# Mutating an antibody Fv against a Pseudomonas immunity protein

Our target is an immunity protein from Pseudomonas: MNHIKDIIINESIADVLTALAPISSQPRIDRLYTSYRFEALGTGELWNTYEKLIIDGVLARDERGRATKGPNWKEPDFITQEKYSLTEE

Our starting Fv, with VH and VL each numbered sequentially: VH: EVQLVESGGGLVQPGGSLRLSCAASGFTPRDPYVHWVRQAPGKGLEWVGWIRTQSGNTDYADSVKGRFTISADTSKNTAYLQMNSLRAEDTAVYYCAREKSGRSGFAYWGQGTLVTVSS VL: DIQMTQSPSSLSASVGDRVTITCRASQDIDNDLAWYQQKPGKAPKLLIYSASSLQSGVPSRFSGSGSGTDFTLTISSLQPEDFATYYCQQGFYYPGTFGQGTKVEIK

Folding the sequences together gives this model.
């Protein structure tokens, strides 16, 4: 049902950004954290983590500054382990 | 409660430049983004770009990338759209718009300012 | 880029009619979809946010439904002030995109 909420709440900021930043806009990511985990946004942890992922090569920026998969990008465990895609009716 | 007002529209020749302003009043910001949206005469809505105020991060539609620059002056609650290398197809009413925090969709719009690019 | 396709492009209806407008996304956008009403010479007005939630101050005859790729705006009993152009917009992917619009005209 609403597994994006559970992902925001339960998974590390680094894993969420690794999964979402290459496909989703910054306003949407801010919106998700505003809705479900506001302290990560209010303390600056969300976008500090984003910058660290860029520095570490997990994410990269294209010529417009939009996030892309970096050379060290790896699919997060919650996706490869199908933590949220199991049995949903 | 939140009011957005655009200004700075007018007539400009192709290749010219123009700067639009989006001033906010009554503002209660949790959502940090200011968006620009345009509408050519008789046409639909086209998203132009956004700025995340405070940090200065921006994003742009491909149609304006490299020619338009969005900036903000948080002390004046104002965002700006600097338009360079203007073309006839940039002729439109330009709106600024903002979301309510935590919600998709622009709950707040200005009245729009017309930019006409014509020789 | 993601495409948002509205149907129909225009329609004619009478006061009291039930009106249905659809919006289809080229990729799954979850529920990150908004509906707007726009009258000539005015800025768009938000009707529905997050696919199905009614914006404050919008009459209850407006409703939204759908998720994923297929979305619907319904006006349960059309009123004279509802003759306007309606737009959908997705905000999930780069760039945020609008549908091409649906003009609702008096019959």
């Amino acid at each position: 049902m609403n597994h994006i909420k559970d992902i925001i709440i339960n998974e590390s900021i680094a894993d969420v950004l690794t999964a979402l930043a290459p496909i989703s806009s910054q306003p949407r990511i801010d919106r998700l954290y505003t809705s479900y985990r506001f302290e990560a946004l209010g303390t600056g942890e969300l976008w500090n983590t984003y910058e660290k992922l860029i520095i570490d090569g997990v994410l990269a920026r294209d010529e417009r500054g939009r996030a892309t998969k970096g050379p060290n990008w790896k699919e997060p465990d919650f996706i490869t382990q199908e933590k949220y895609s199991l049995t949903e009716e | 409660e939140v009011q957005l007002v655009e200004s700075g529209g007018g007539l400009v020749q192709p290749g010219g430049s123009l700067r639009l302003s989006c001033a906010a009043s009554g503002f209660t910001p949790r959502d940090p983004y200011v968006h620009w949206v345009r509408q050519a005469p008789g046409k639909g809505l086209e998203w132009v770009g956004w700025i995340r105020t405070q940090s200065g991060n921006t994003d742009y539609a491909d149609s304006v990338k490299g020619r338009f620059t969005i900036s903000a002056d948080t002390s004046k609650n104002t965002a700006y759209l600097q338009m360079n290398s203007l073309r006839a197809e940039d002729t439109a009413v330009y709106y600024c718009a903002r979301e309510k925090s935590g919600r998709s969709g622009f709950a707040y719009w200005g009245q729009g300012t017309l930019v006409t690019v014509s020789s | 880029d993601i495409q948002m396709t509205q149907s129909p492009s225009s329609l004619s209806a009478s006061v009291g009619d039930r009106v249905t407008i659809t919006c289809r996304a080229s990729q799954d956008i979850d529920n990150d979809l908004a509906w707007y009403q726009q009258k000539p010479g005015k800025a768009p007005k938000l009707l529905i946010y997050s696919a199905s939630s009614l914006q404050s101050g919008v009459p209850s005859r407006f409703s939204g439904s759908g998720s994923g790729t297929d979305f619907t705006l319904t006006i349960s009993s059309l009123q004279p002030e509802d003759f306007a152009t309606y737009y959908c917009q997705q905000g999930f992917y780069y760039p945020g995109t609008f549908g091409q619009g649906t003009k609702v005209e008096i019959k």

Every structure and binding outcome we discuss is predicted by a computational model, not measured.

## 1. VH R30->G

We begin with VH R30->G, which the model finds about as likely to bind as the starting design. The arginine lies against target F38, whereas glycine makes no lasting contact. Elsewhere, VL F92 picks up target I23. The F38 contact therefore seems dispensable, but the starting design remains our best so far, the incumbent.

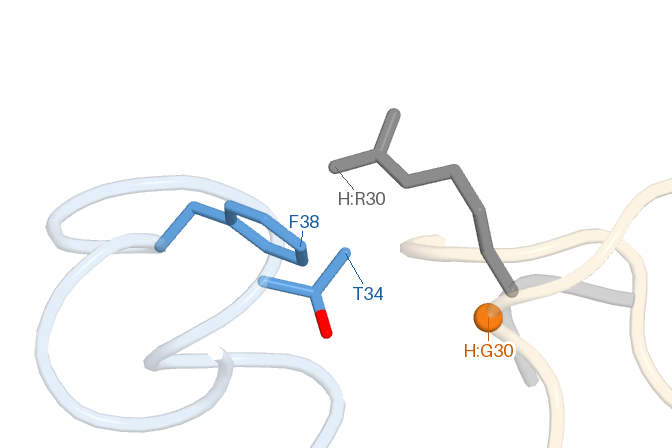
VH R30->G beside target T34 and F38, with the old side chain gray, the new one orange and target residues blue. In every panel, a dashed line is a polar contact in that particular model; some don't hold up in repeat predictions, and the text doesn't count them.

## 2. VH R52->H + VH E99->W

The candidate with VH R52->H + VH E99->W is far less likely to bind, by the model. In the incumbent, VH R52 forms a salt bridge with target D30, and VH E99 with target R31. The candidate cannot be placed reliably on the target. Lost charge pairing is a plausible cause, though we cannot divide the blame between the mutations. We keep neither.

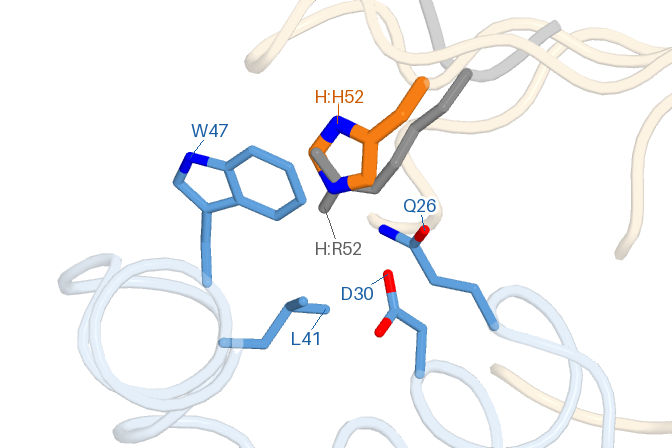
VH R52->H, shown with target Q26, D30, L41 and W47.

## 3. VH N57->S

VH N57->S leaves the predicted chance of binding about where it was. Asparagine at this CDR-H2 position hydrogen-bonds to target Q26, and so does serine. Either small polar side chain appears to serve, and the incumbent stays.

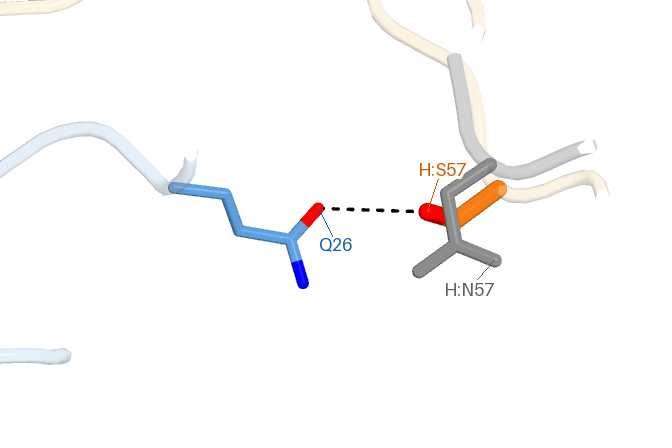
VH N57->S next to target Q26.

## 4. VH Y33->T

With VH Y33->T, the model considers binding less likely. This CDR-H1 tyrosine rests against target Q26, P27 and D30, hydrogen-bonding to D30 and to the backbone of Q26. Threonine only grazes P27 and D30. It still has a hydroxyl, but presumably lacks the reach and broad surface of the ring. We retain tyrosine.

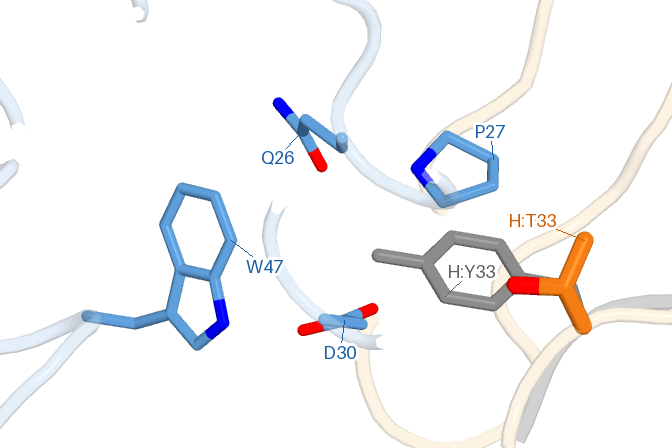
VH Y33->T among target Q26, P27, D30 and W47.

## 5. VL G91->N

With VL G91->N, the model considers binding more likely. The CDR-L3 glycine brushes target S25, R28 and R31, while asparagine brushes only R31.

Other contacts rearrange. The backbone hydrogen bond of VL F92 moves from target S24 to S25, and VH S55 meets target W47. VH G102 loses its backbone bond to target S35, and VL Y94 stops packing against target S24. Asparagine's own contacts do not explain the gain, so the effect may be indirect. This candidate becomes the incumbent.

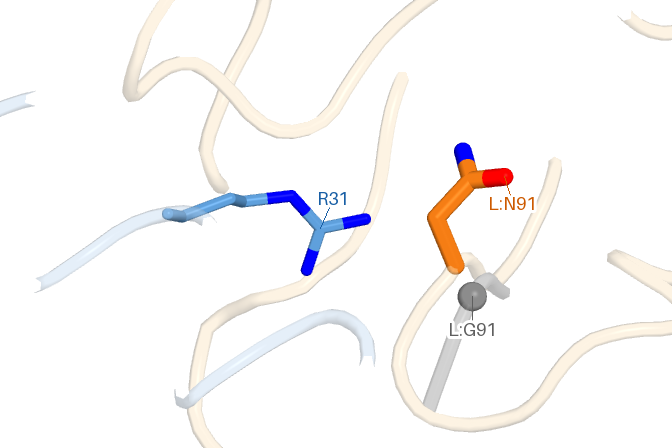
VL G91->N near target R31, with the old binder superimposed on the new pose.

## 6. VH P32->Y

VH P32->Y makes the Fv far less likely to bind, according to the model. The proline sits against target D30 and L41, and with tyrosine there, no dependable complex emerges. The larger ring may not fit, or proline may shape CDR-H1 to position the neighboring VH Y33. Proline stays.

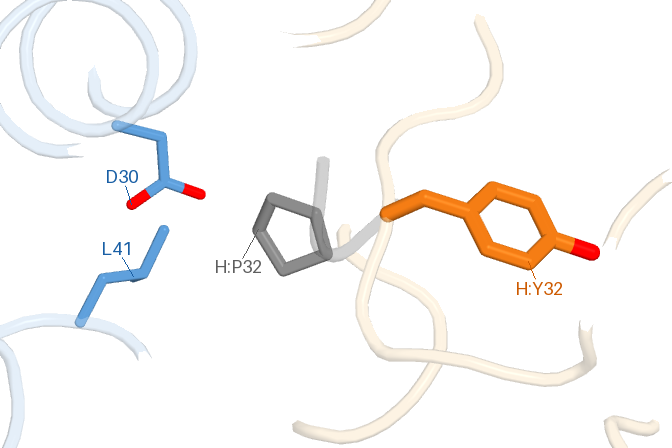
VH P32->Y alongside target D30 and L41.

## 7. VL Y93->N

Next is VL Y93->N, which is more likely to bind, by the model. This CDR-L3 tyrosine makes only glancing contact with target S24 and S25, and asparagine just skims S25. Those contacts offer no clear explanation, although the ring seems to have little to do here. We carry the mutation forward alongside VL N91.

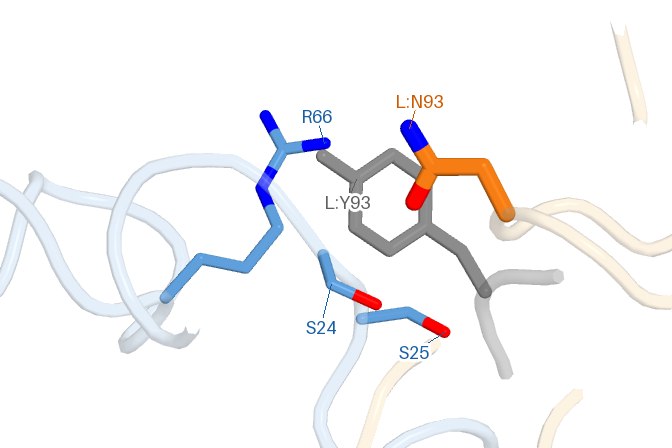
VL Y93->N, shown with target S24, S25 and R66.

## 8. VH N57->S + VH E99->Y

The model judges VH N57->S + VH E99->Y far less likely to bind. In the incumbent, VH N57 hydrogen-bonds to target Q26 and leans on W47, while VH E99 pairs with target R31. Neither replacement holds a contact, and the Fv shifts. VH Y33 and VH W50 come off target P27, and new contacts appear at target R28, F38 and G42.

Since the serine alone is tolerated in candidate 3, suspicion falls on losing the glutamate opposite R31, a change shared with candidate 2. That remains an inference, and the incumbent stands.

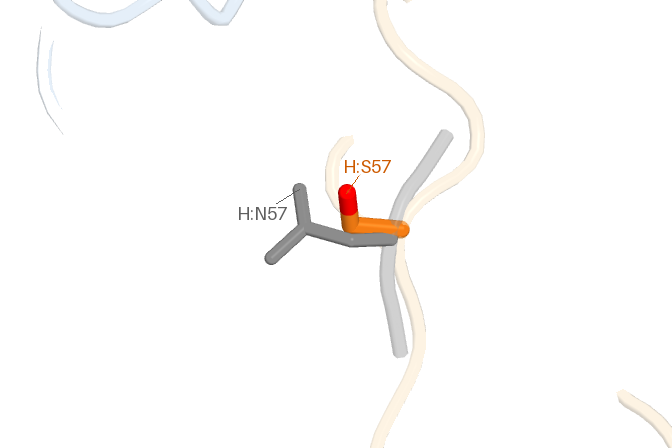
VH N57->S, with the old binder overlaid on the new pose and no target residue near enough to draw.

## 9. VL D32->E

VL D32->E lowers the modelled likelihood of binding. The CDR-L1 aspartate forms salt bridges with target R28 and R31. Glutamate, longer by a methylene, keeps them and also packs against R28, so the local contacts do not explain the drop. A salt bridge from VH D59 to target R64 disappears, which may contribute. We stay with aspartate.

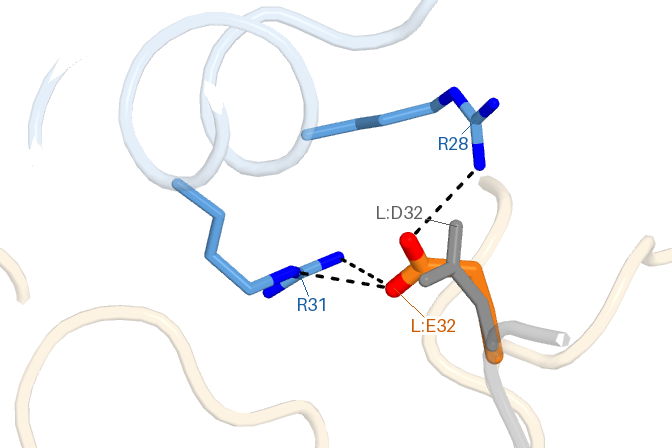
VL D32->E facing target R28 and R31.

## 10. VL D30->Y + VL Y94->S

The model judges VL D30->Y + VL Y94->S more likely to bind. At VL position 30, a salt bridge to target R28 gives way to tyrosine packing against target M1. At VL position 94, a ring resting on target S25 and P27 becomes a serine that only grazes S25 and R66.

Meanwhile, VH W50 gains contact with target Q26, and VH D59 and the VH Y60 backbone gain contacts with target R66. VH S55 and VH N57 leave target W47, and the bridge from VH D59 to target R64 is lost, so that bridge seems inessential. Perhaps the smaller serine lets VH settle differently, but we cannot credit either mutation alone. Both enter the incumbent.

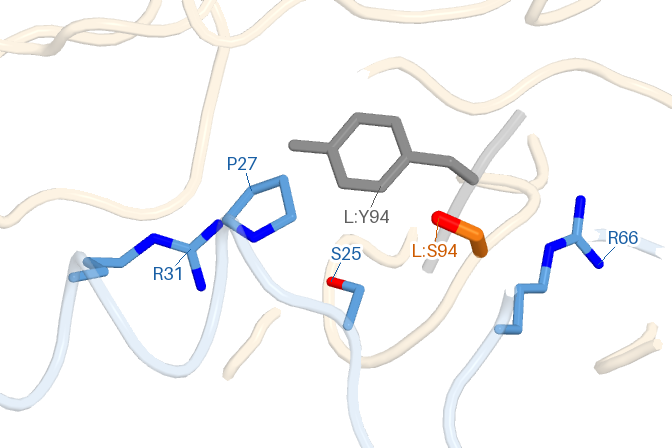
VL Y94->S amid target S25, P27, R31 and R66.

## 11. VH N57->S

On this new background, VH N57->S is about equally likely to bind, by the model. Serine again preserves the hydrogen bond that asparagine makes to target Q26, supporting the idea that the two are interchangeable here. The incumbent keeps its asparagine.

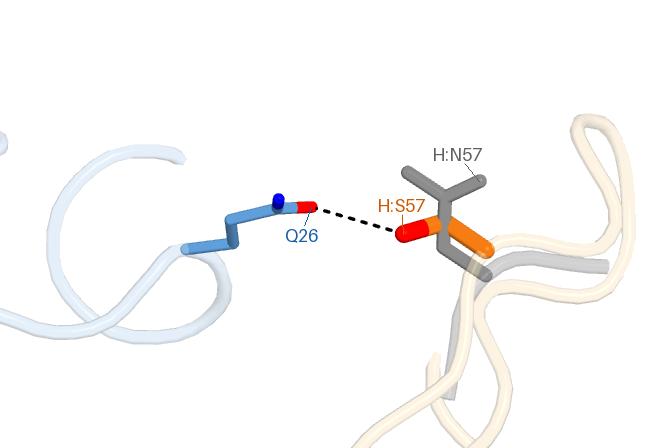
VH N57->S beside target Q26.

## 12. VH Y33->K

VH Y33->K is predicted to be far less likely to bind. Tyrosine supplies packing and hydrogen bonds across target Q26, P27 and D30, and the lysine candidate finds no convincing position on the target. Lysine could in principle pair with target D30, but this result and the threonine one suggest that the site needs a ring bearing a hydroxyl. We keep tyrosine.

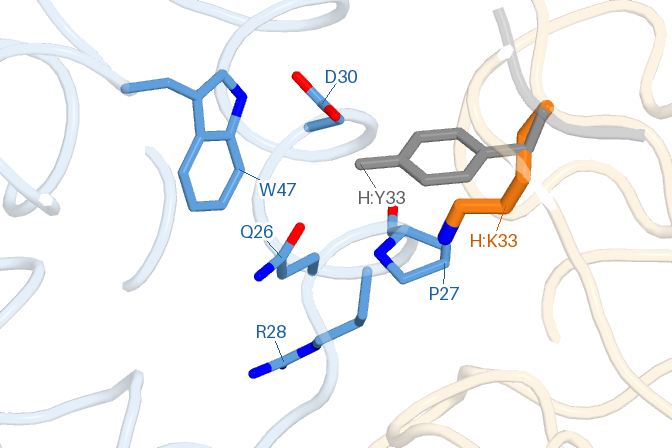
VH Y33->K overlaid on the earlier design's pose, with target Q26, P27, R28, D30 and W47.

## 13. VH G102->R + VL D32->W

For VH G102->R + VL D32->W, the computed chance of binding falls sharply. The CDR-H3 glycine lightly touches target R31, T34 and S35, while the aspartate bridges target R28 and R31. The candidate yields no trustworthy complex to inspect. Adding bulk and positive charge while removing an acid probably suits this arginine-rich patch poorly, though the effects are not separable. Neither mutation is kept.

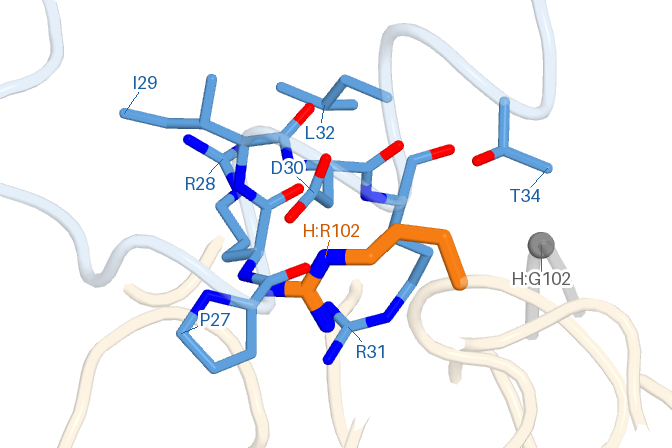
VH G102->R placed on the earlier design's pose, with target residues including R28, D30, R31 and T34.

## 14. VL D32->E

We return to VL D32->E, and this time the model finds binding about as likely as for the incumbent. Glutamate again keeps the salt bridges to target R28 and R31 and packs against R28. Now VH E99 and the VL N91 backbone also gain contacts with R31. Comparison with candidate 9 suggests that the cost of the longer acid depends on its surroundings. Aspartate remains.

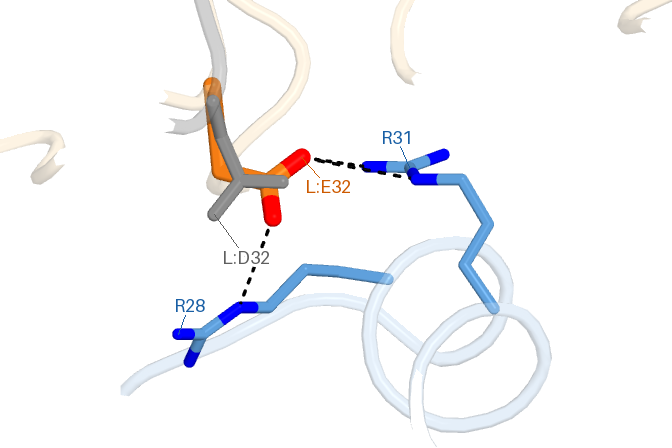
VL D32->E with target R28 and R31.

## 15. VL F92->P

VL F92->P leaves the Fv far less likely to bind, by the model. Phenylalanine lies against target I23, S24 and R28, and its backbone hydrogen-bonds to S24 and S25. Proline retains only the backbone bond with S25. Next door, VL N93 loses its packing against target S24 and its bond to the S25 backbone. Proline has neither an aromatic ring nor a backbone NH, and its rigidity may also distort CDR-L3. The incumbent holds.

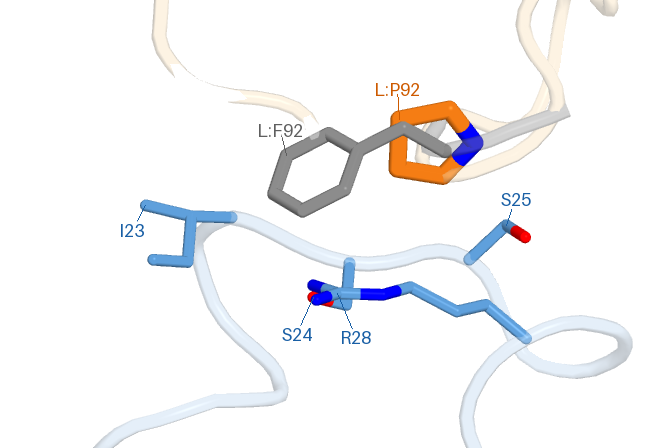
VL F92->P against target I23, S24, S25 and R28.

## The resulting design and what the target favors

Our best design is candidate 10, carrying VL D30->Y + VL G91->N + VL Y93->N + VL Y94->S. By the model, it is far more likely to bind than the start, and its interface is predicted with confidence.

Its sequence is: VH: EVQLVESGGGLVQPGGSLRLSCAASGFTPRDPYVHWVRQAPGKGLEWVGWIRTQSGNTDYADSVKGRFTISADTSKNTAYLQMNSLRAEDTAVYYCAREKSGRSGFAYWGQGTLVTVSS VL: DIQMTQSPSSLSASVGDRVTITCRASQDIYNDLAWYQQKPGKAPKLLIYSASSLQSGVPSRFSGSGSGTDFTLTISSLQPEDFATYYCQQNFNSPGTFGQGTKVEIK

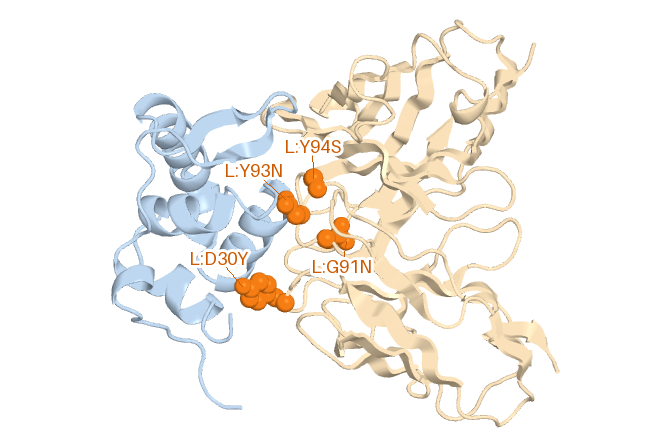
The final complex, with the target pale blue, the binder pale orange and side chains that differ from the start as orange spheres.

So what does this target want? First, the predictions favor complementary charges: acids at VL 32 for target R28 and R31 and at VH 99 for R31, and arginine at VH 52 for target D30. These charges are only ever removed in paired mutations, so their individual worth is uncertain. VH D59 and VH D62 also pair with target R66 and R64, respectively, but go untested.

Second, they favor aromatic side chains along target I23 to D30. That means tyrosine at VH 33, with proline before it, and phenylalanine at VL 92, joined by the untested VH W50.

Third, they favor small polar residues around VL F92: asparagine at VL 91 and VL 93, the latter ultimately bonding to the backbone of target I23 and S25, and serine at VL 94 in combination with tyrosine at VL 30.

There is latitude for glycine at VH 30 and serine at VH 57. The predictions discourage giving up the rings at VH 33 or VL 92, putting tyrosine at VH 32, and exchanging the acids that face target R31 for bulky aromatics.